Biochemist: An arginine on one of its helices marks the site on our target, pantothenate kinase from Thermoactinomycetaceae.

The target is: MSQEVDLTLHIRYQRDEWNGRQQATPFSLSPEAYVKLIDKLNISEQEIRQVYLPIASRFVELYRHLQQAPRTANIPLIIGVAGSVAGGKSTIAQIFHTLFEDSLGDGSVAVVSTDSFLYPMKTMTEKNMLHRKGFPESYDMEGFVRLLYECKSGFSNFQVPIYSHDTYDILPDETLTFTRPKMVIVEGLNVLQVVPVQLDLLKRTSWIAADFIDISIYVDAEEENQIIWYLERVKRLWTEARANPYSYYHQFTSLSEEELLNRAMNVWNEINHVNLHNYILPSRERADVILHKNGDHSVSDIYVQRKLRI

The starting minibinder is: MYSAGEIEANISFLRFAKENGQIDPDQADEDIDQLERALETGEQDEEQQKLMESVWKEQMSLAP

Predicted complex (target, then binder):
Amino acid sequence: MSQEVDLTLHIRYQRDEWNGRQQATPFSLSPEAYVKLIDKLNISEQEIRQVYLPIASRFVELYRHLQQAPRTANIPLIIGVAGSVAGGKSTIAQIFHTLFEDSLGDGSVAVVSTDSFLYPMKTMTEKNMLHRKGFPESYDMEGFVRLLYECKSGFSNFQVPIYSHDTYDILPDETLTFTRPKMVIVEGLNVLQVVPVQLDLLKRTSWIAADFIDISIYVDAEEENQIIWYLERVKRLWTEARANPYSYYHQFTSLSEEELLNRAMNVWNEINHVNLHNYILPSRERADVILHKNGDHSVSDIYVQRKLRI
Amino acid sequence: MYSAGEIEANISFLRFAKENGQIDPDQADEDIDQLERALETGEQDEEQQKLMESVWKEQMSLAP
Repeated sequence: MSQEVDLTLHIRYQRDEWNGRQQATPFSLSPEAYVKLIDKLNISEQEIRQVYLPIASRFVELYRHLQQAPRTANIPLIIGVAGSVAGGKSTIAQIFHTLFEDSLGDGSVAVVSTDSFLYPMKTMTEKNMLHRKGFPESYDMEGFVRLLYECKSGFSNFQVPIYSHDTYDILPDETLTFTRPKMVIVEGLNVLQVVPVQLDLLKRTSWIAADFIDISIYVDAEEENQIIWYLERVKRLWTEARANPYSYYHQFTSLSEEELLNRAMNVWNEINHVNLHNYILPSRERADVILHKNGDHSVSDIYVQRKLRI
Repeated sequence: MYSAGEIEANISFLRFAKENGQIDPDQADEDIDQLERALETGEQDEEQQKLMESVWKEQMSLAP
């Protein structure tokens, strides 16, 4: 691993080593969930059994323990999923959503992207911040941290903005709603970042998102692989956009492939690379679990915080 | 120097962003007119090249 930065707070397990050390009796996974994971999320049955199911079982056990205490009954478990652009954090969130709902019931798990807390493009334009989209200051972090605080405070109903991947902007009149979730998965490049906010000026307490995240995963990969995945995604969306005038990528159909990929690499170098090294990667050490992915998207190594017993 | 395809992409972006209320519509119309003139003449002066760079950076910011 070319980025073996100091991870002294974590124990590294190779995938086979991780599987051999698991004594957990994982919950039984329904055939329907297996099919969804294999067909829709393109994960091998072996990887589900060796990597994801043991982790998911421990998170469900943590949820069930919290339900036994009167003070934490009916309070959702909040799971953070962090990682870089194109690193696979949305896919990982979908994998765990499938596993948790199979155990806890349909509709019991909410998934929230921090993209919902990007400021609207009109707001960023008015503040001359458009060139900073994706960087920490482009997010309504107070709104994000307030959502997490309310989840832990016993609120029952939640509304969050919807970020459209068609317009790459916040939808002005639509919200995602969820009610009494057993678990909330929050995924985003910034869920582990230290951005203090004050939610109640009279108390003066400063909070960060991590104060309300019960357990977290960082989705890790070599930057070289992240670039390859990013360019593959751009090229795929560009190819598909020829038949879809509503795609954001339809505007690029006048470009040659070389022009498209050169433009995509400029975006990577000026935005995604900078964001990764200045803000995203420094948050990796805060994660309870780090899943390191190979170039084929499979998990090769699992890192677990030394304080965590999973 | 930007290719005709790159100029067309930037014009399309400005129209898209204007239609979605993401940028100022009067400024977008002015910028589109400038870039359409560059397509028409086949030449790009310094002001048009600076405009292309500015639009390029706005476009990059939408989908990082």

Structural biologist: That is target Arg263. Our structures and shifts in binding are all computed rather than measured. Positions up to 64 here are the binder's, and higher ones are the target's.

Biochemist: Ala9 touches Ser254 and Leu255, while Gln22 meets Met121, Thr125 and Thr167. What are alanine 9 to methionine and glutamine 22 to arginine likely to do to binding?

Structural biologist: Likely diminish it greatly. No reliable pose emerges, so contacts cannot tell us why.

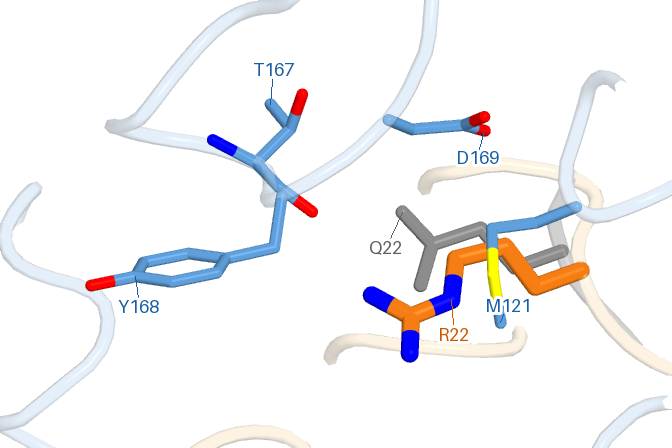
Glutamine 22 to arginine on the earlier pose, near Met121 and Thr167, with the old side chain gray, the new orange and target residues blue. Dashes in these pictures mark polar contacts in a single prediction; the discussion ignores those that don't recur across predictions.

Biochemist: Ser61 hydrogen-bonds to Leu130's backbone and touches His131. Would you expect serine 61 to asparagine, alanine 9 to asparagine and glutamine 22 to serine to help engagement?

Structural biologist: No, they should hinder it severely. The binder's placement is uncertain, and no single change can be blamed.

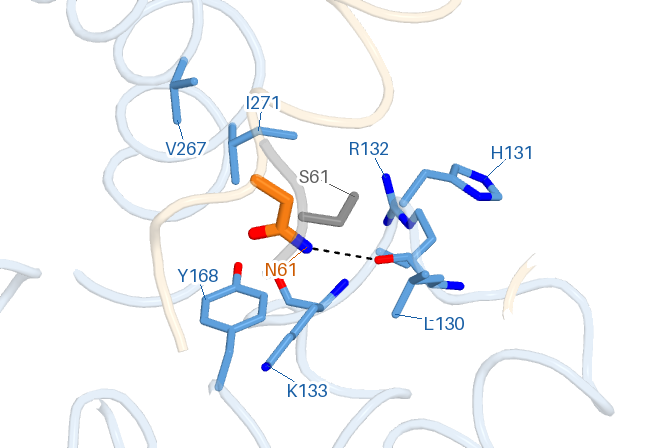
Serine 61 to asparagine, near Leu130 and His131.

Biochemist: Phe16 rests on Thr167 and Tyr248, Trp56 on Arg263 and Asn266, and Pro64 on Ile271. Is binding better or worse after phenylalanine 16 to asparagine, tryptophan 56 to arginine and proline 64 to leucine?

Structural biologist: Worse, by prediction, with no dependable pose. Losing two aromatic rings may cost packing.

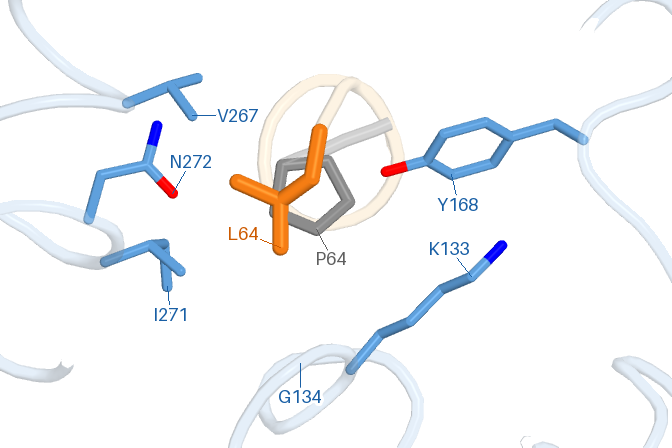
Proline 64 to leucine, near Ile271 and Asn272.

Biochemist: What does alanine 9 to methionine alone, beside Ser254 and Leu255, do to affinity?

Structural biologist: Lowers predicted affinity and leaves the pose unresolved. The drop is smaller than with Arg22 alongside, suggesting that arginine adds harm.

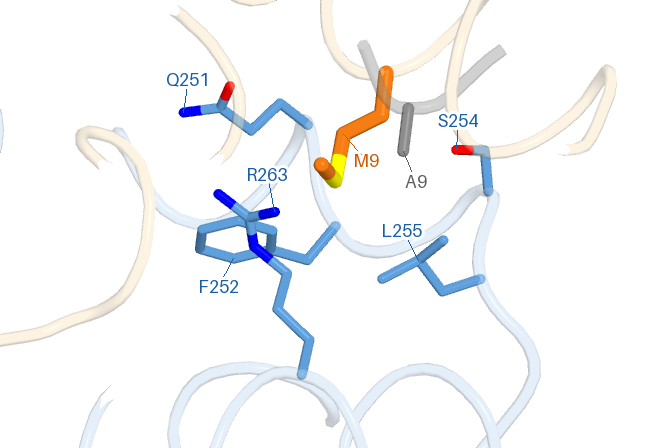
Alanine 9 to methionine, near Ser254 and Leu255.

Biochemist: Glu6 touches Leu255 and the like-charged Glu259; Leu62 meets Met121, Lys133 and Tyr248. Do glutamate 6 to leucine, leucine 62 to glutamate and proline 64 to arginine make a stronger partner?

Structural biologist: No, a far weaker one is predicted. Without a trustworthy pose, the cause stays open.

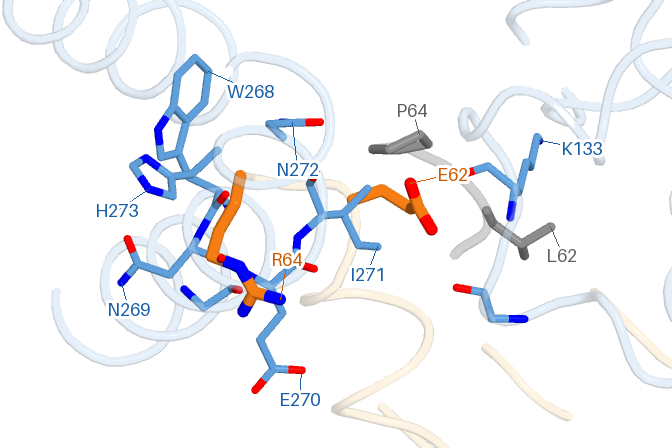
Proline 64 to arginine and leucine 62 to glutamate on the earlier pose, near Lys133 and Ile271.

Biochemist: Glu58, in the third helix, leans on Leu130. What's glutamate 58 to tyrosine likely to do?

Structural biologist: Likely nothing to modelled binding. Tyrosine also leans on Leu130 and finds no new partner. The starting design remains the incumbent, our best so far.

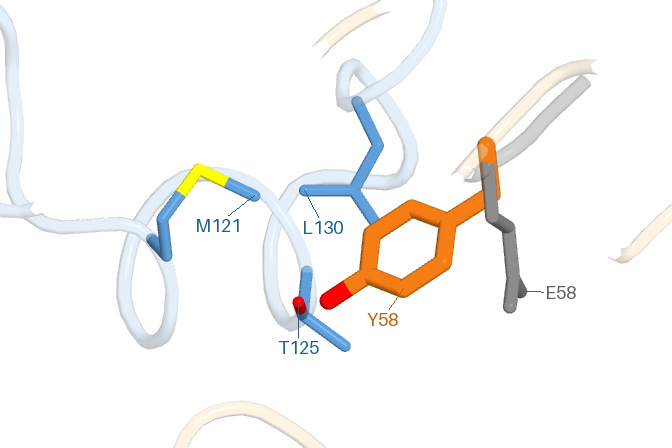
Glutamate 58 to tyrosine, near Leu130.

Biochemist: Back at the Leu255 and Met121 contacts, would you expect glutamate 6 to aspartate, alanine 9 to glutamate and leucine 62 to asparagine to help?

Structural biologist: No, they should hinder engagement badly. There is no credible pose to explain it.

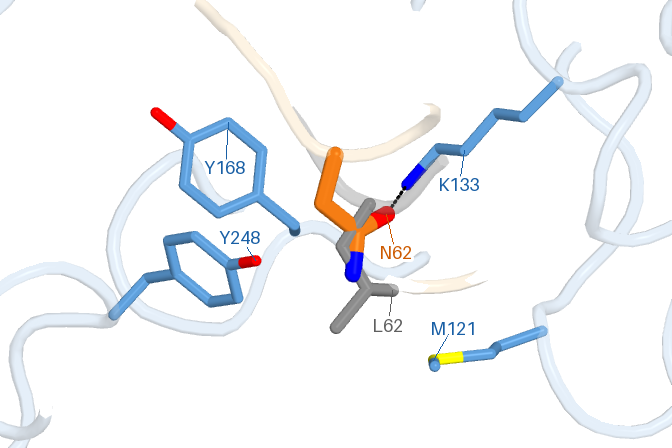
Leucine 62 to asparagine, near Met121 and Lys133.

Biochemist: Is binding better or worse after glutamine 22 to glutamate, at Thr167's backbone, and glutamate 58 to leucine, at Leu130?

Structural biologist: Much worse, as computed, with placement uncertain. One possible cause is that glutamate cannot donate a hydrogen bond as glutamine's amide can.

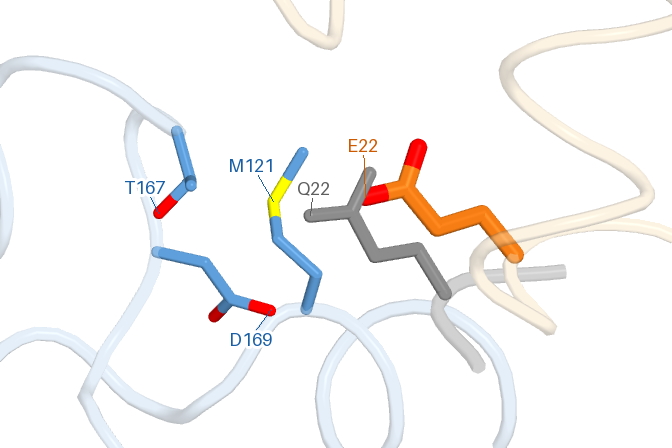
Glutamine 22 to glutamate, near Thr167 and Asp169.

Biochemist: With Glu58 still on Leu130, and Leu62 on Met121 and Tyr248, what do glutamate 58 to tyrosine and leucine 62 to glutamine do to affinity?

Structural biologist: Raise predicted affinity greatly, making this the incumbent. The pose shifts, and Gln62 hydrogen-bonds to Asp115 and lies against Lys133. Tyr58 nestles among Met121, Met124, Leu130, Lys133 and Tyr168, bonding to Tyr168's backbone. Since tyrosine alone is neutral, glutamine may favor a pose that puts the ring to use, though we have no design with glutamine alone.

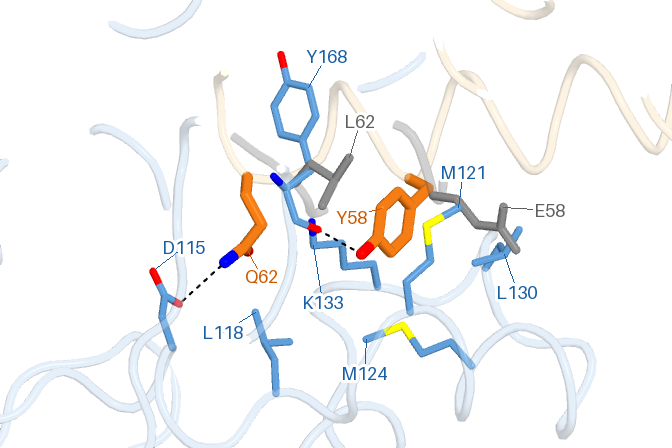
Leucine 62 to glutamine and glutamate 58 to tyrosine, near Asp115 and Tyr168, with the old binder overlaid on the new pose.

Biochemist: Now Tyr2 rests on Arg263, Ser12 grazes Gln251, and Gln49 has no lasting target contact. Do tyrosine 2 to phenylalanine, serine 12 to glutamine and glutamine 49 to lysine make a stronger partner?

Structural biologist: Yes, a stronger one is predicted, and all three carry forward. Phe2 stays on Arg263, the longer Gln12 settles against Gln251, and Lys49 remains unengaged. The added reach may help, but its effect isn't isolated.

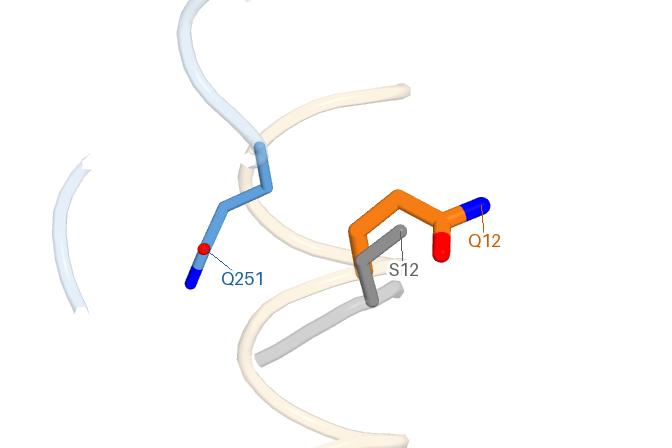
Serine 12 to glutamine, near Gln251.

Biochemist: Ser61 hydrogen-bonds with Lys133 and Asn272, and Gln62 with Asp115 and Tyr139. What are serine 61 to tyrosine and glutamine 62 to phenylalanine likely to do?

Structural biologist: Sharply diminish expected binding. The binder moves, putting Tyr61 against Leu130, His131 and Ile271, and Phe62 against Met121, Tyr168 and Tyr248. That packing apparently cannot replace the hydrogen bonds.

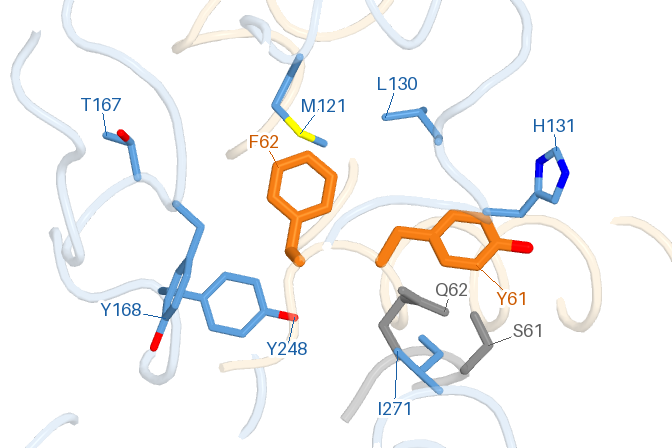
Glutamine 62 to phenylalanine and serine 61 to tyrosine, near His131 and Tyr168, with the old binder overlaid on the new pose.

Biochemist: Phe16, in the first helix, now lacks a consistent target contact. Would you expect phenylalanine 16 to methionine to help engagement?

Structural biologist: Yes, it should help, and this becomes the incumbent. Met16 only brushes Tyr168, but Gln12 gains a hydrogen bond to Ser254, Phe13 trades Tyr248 for Tyr168, and Pro64 reaches Phe252. The flexible side chain may let other residues settle.

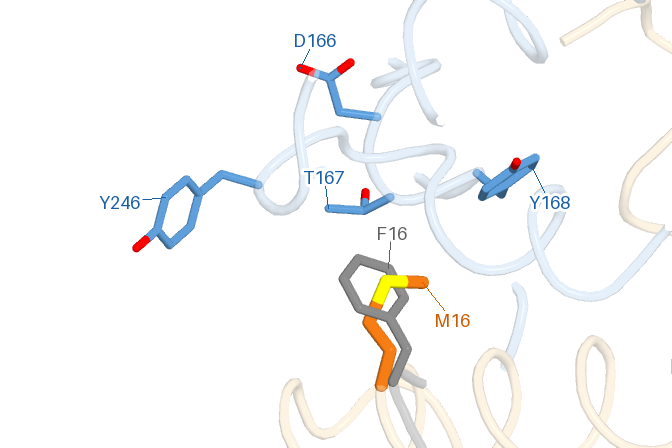
Phenylalanine 16 to methionine, near Thr167 and Tyr168.

Biochemist: Phe2 lies on Arg263 and Ile23 on Met121. Is binding better or worse after phenylalanine 2 to glutamine and isoleucine 23 to valine?

Structural biologist: Far worse, by prediction. Val23 keeps Met121, but Gln2 lets go of Arg263. Aromatic rings pair well with arginine's flat, charged group, so that loss may matter, as may valine's smaller size.

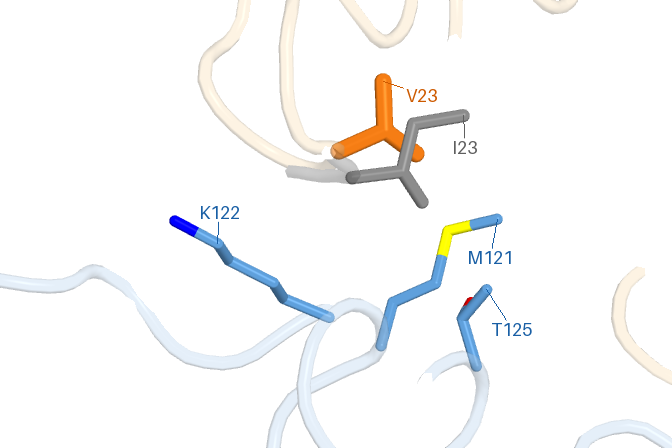
Isoleucine 23 to valine, near Met121 and Thr125.

Biochemist: Ala9 and Gln12 touch Gln251, and Gln12 bonds to Ser254. What do alanine 9 to methionine and glutamine 12 to glutamate do to affinity?

Structural biologist: Lower it, as modelled. Met9 adds Phe252 and Leu255, but Glu12 lacks the Ser254 bond, and Trp56 and Pro64 lose Phe252. Methionine may compete with them for that surface.

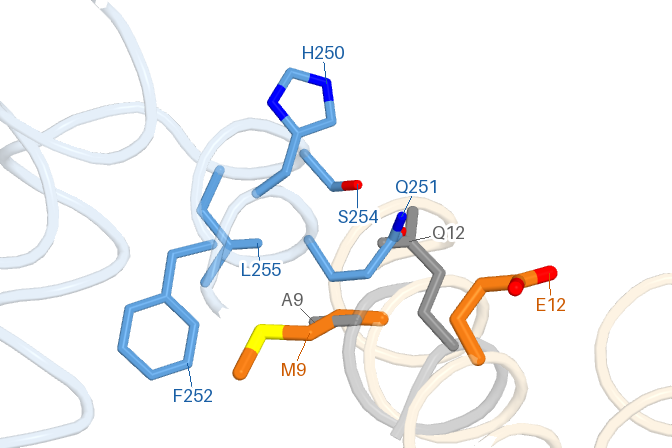
Alanine 9 to methionine and glutamine 12 to glutamate, near Gln251 and Phe252.

Biochemist: Phe13 touches Met121 and Tyr168; Trp56 meets Phe252, Leu255, Leu260 and Arg263; Pro64 sits among Val234, Leu237, Tyr249 and Phe252. Do phenylalanine 13 to tryptophan, tryptophan 56 to phenylalanine and proline 64 to phenylalanine make a stronger partner?

Structural biologist: No, a much weaker one is expected. Trp13 swaps Tyr168 for Tyr248, Phe56 loses both leucines, and Phe64 moves toward Val85 and Tyr230. Shape seems to matter beyond hydrophobicity, though the changes can't be separated.

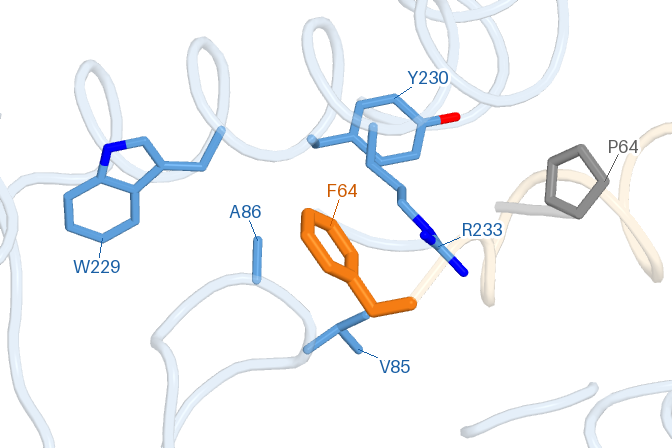
Proline 64 to phenylalanine, near Val85 and Tyr230, with the old binder overlaid on the new pose.

Biochemist: Ser54 skims Leu130 and His131. What's serine 54 to glutamate likely to do?

Structural biologist: Greatly diminish predicted binding. Glu54 presses on His131, while Tyr58 loses its Tyr168 packing and Gln12 loses Gln251 and Ser254. Added bulk or charge here may unsettle the wider interface.

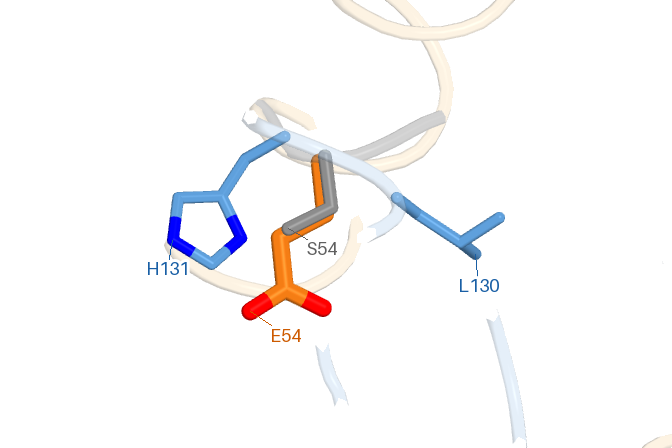
Serine 54 to glutamate, near Leu130 and His131.

Biochemist: Which design is best overall?

Structural biologist: The incumbent carrying Phe2, Gln12, Met16, Lys49, Tyr58 and Gln62. It is predicted to bind far better than the start, with a confidently modelled interface.

Its sequence is: MFSAGEIEANIQFLRMAKENGQIDPDQADEDIDQLERALETGEQDEEQKKLMESVWKYQMSQAP

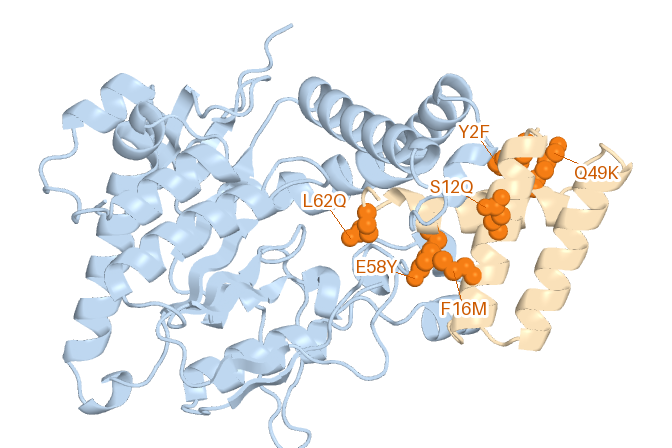
The final complex, with the target pale blue, the binder pale orange and changed side chains as orange spheres.

Biochemist: What does this target want from a binder?

Structural biologist: The predictions favor polar residues at binder positions 61 and 62, serine bonding to Lys133's backbone and glutamine to Asp115, with Tyr58 packed between Met121 and Tyr168. Trp56, Met60 and Pro64 cover the hydrophobic patch around Phe252. Target Arg263 takes a ring from Phe2 and a salt bridge from Glu6, while Glu270 pairs with Lys57. Neutral amides at 12 and 22 supply hydrogen bonds, and methionine suits 16.

They disfavor enlarging Ala9 and putting glutamate at 54. Less certainly, since these changes come in combinations, they argue against charge at 12 or 22, rings at 61 and 62, losing the ring at 2, and reshaping 13, 56 and 64.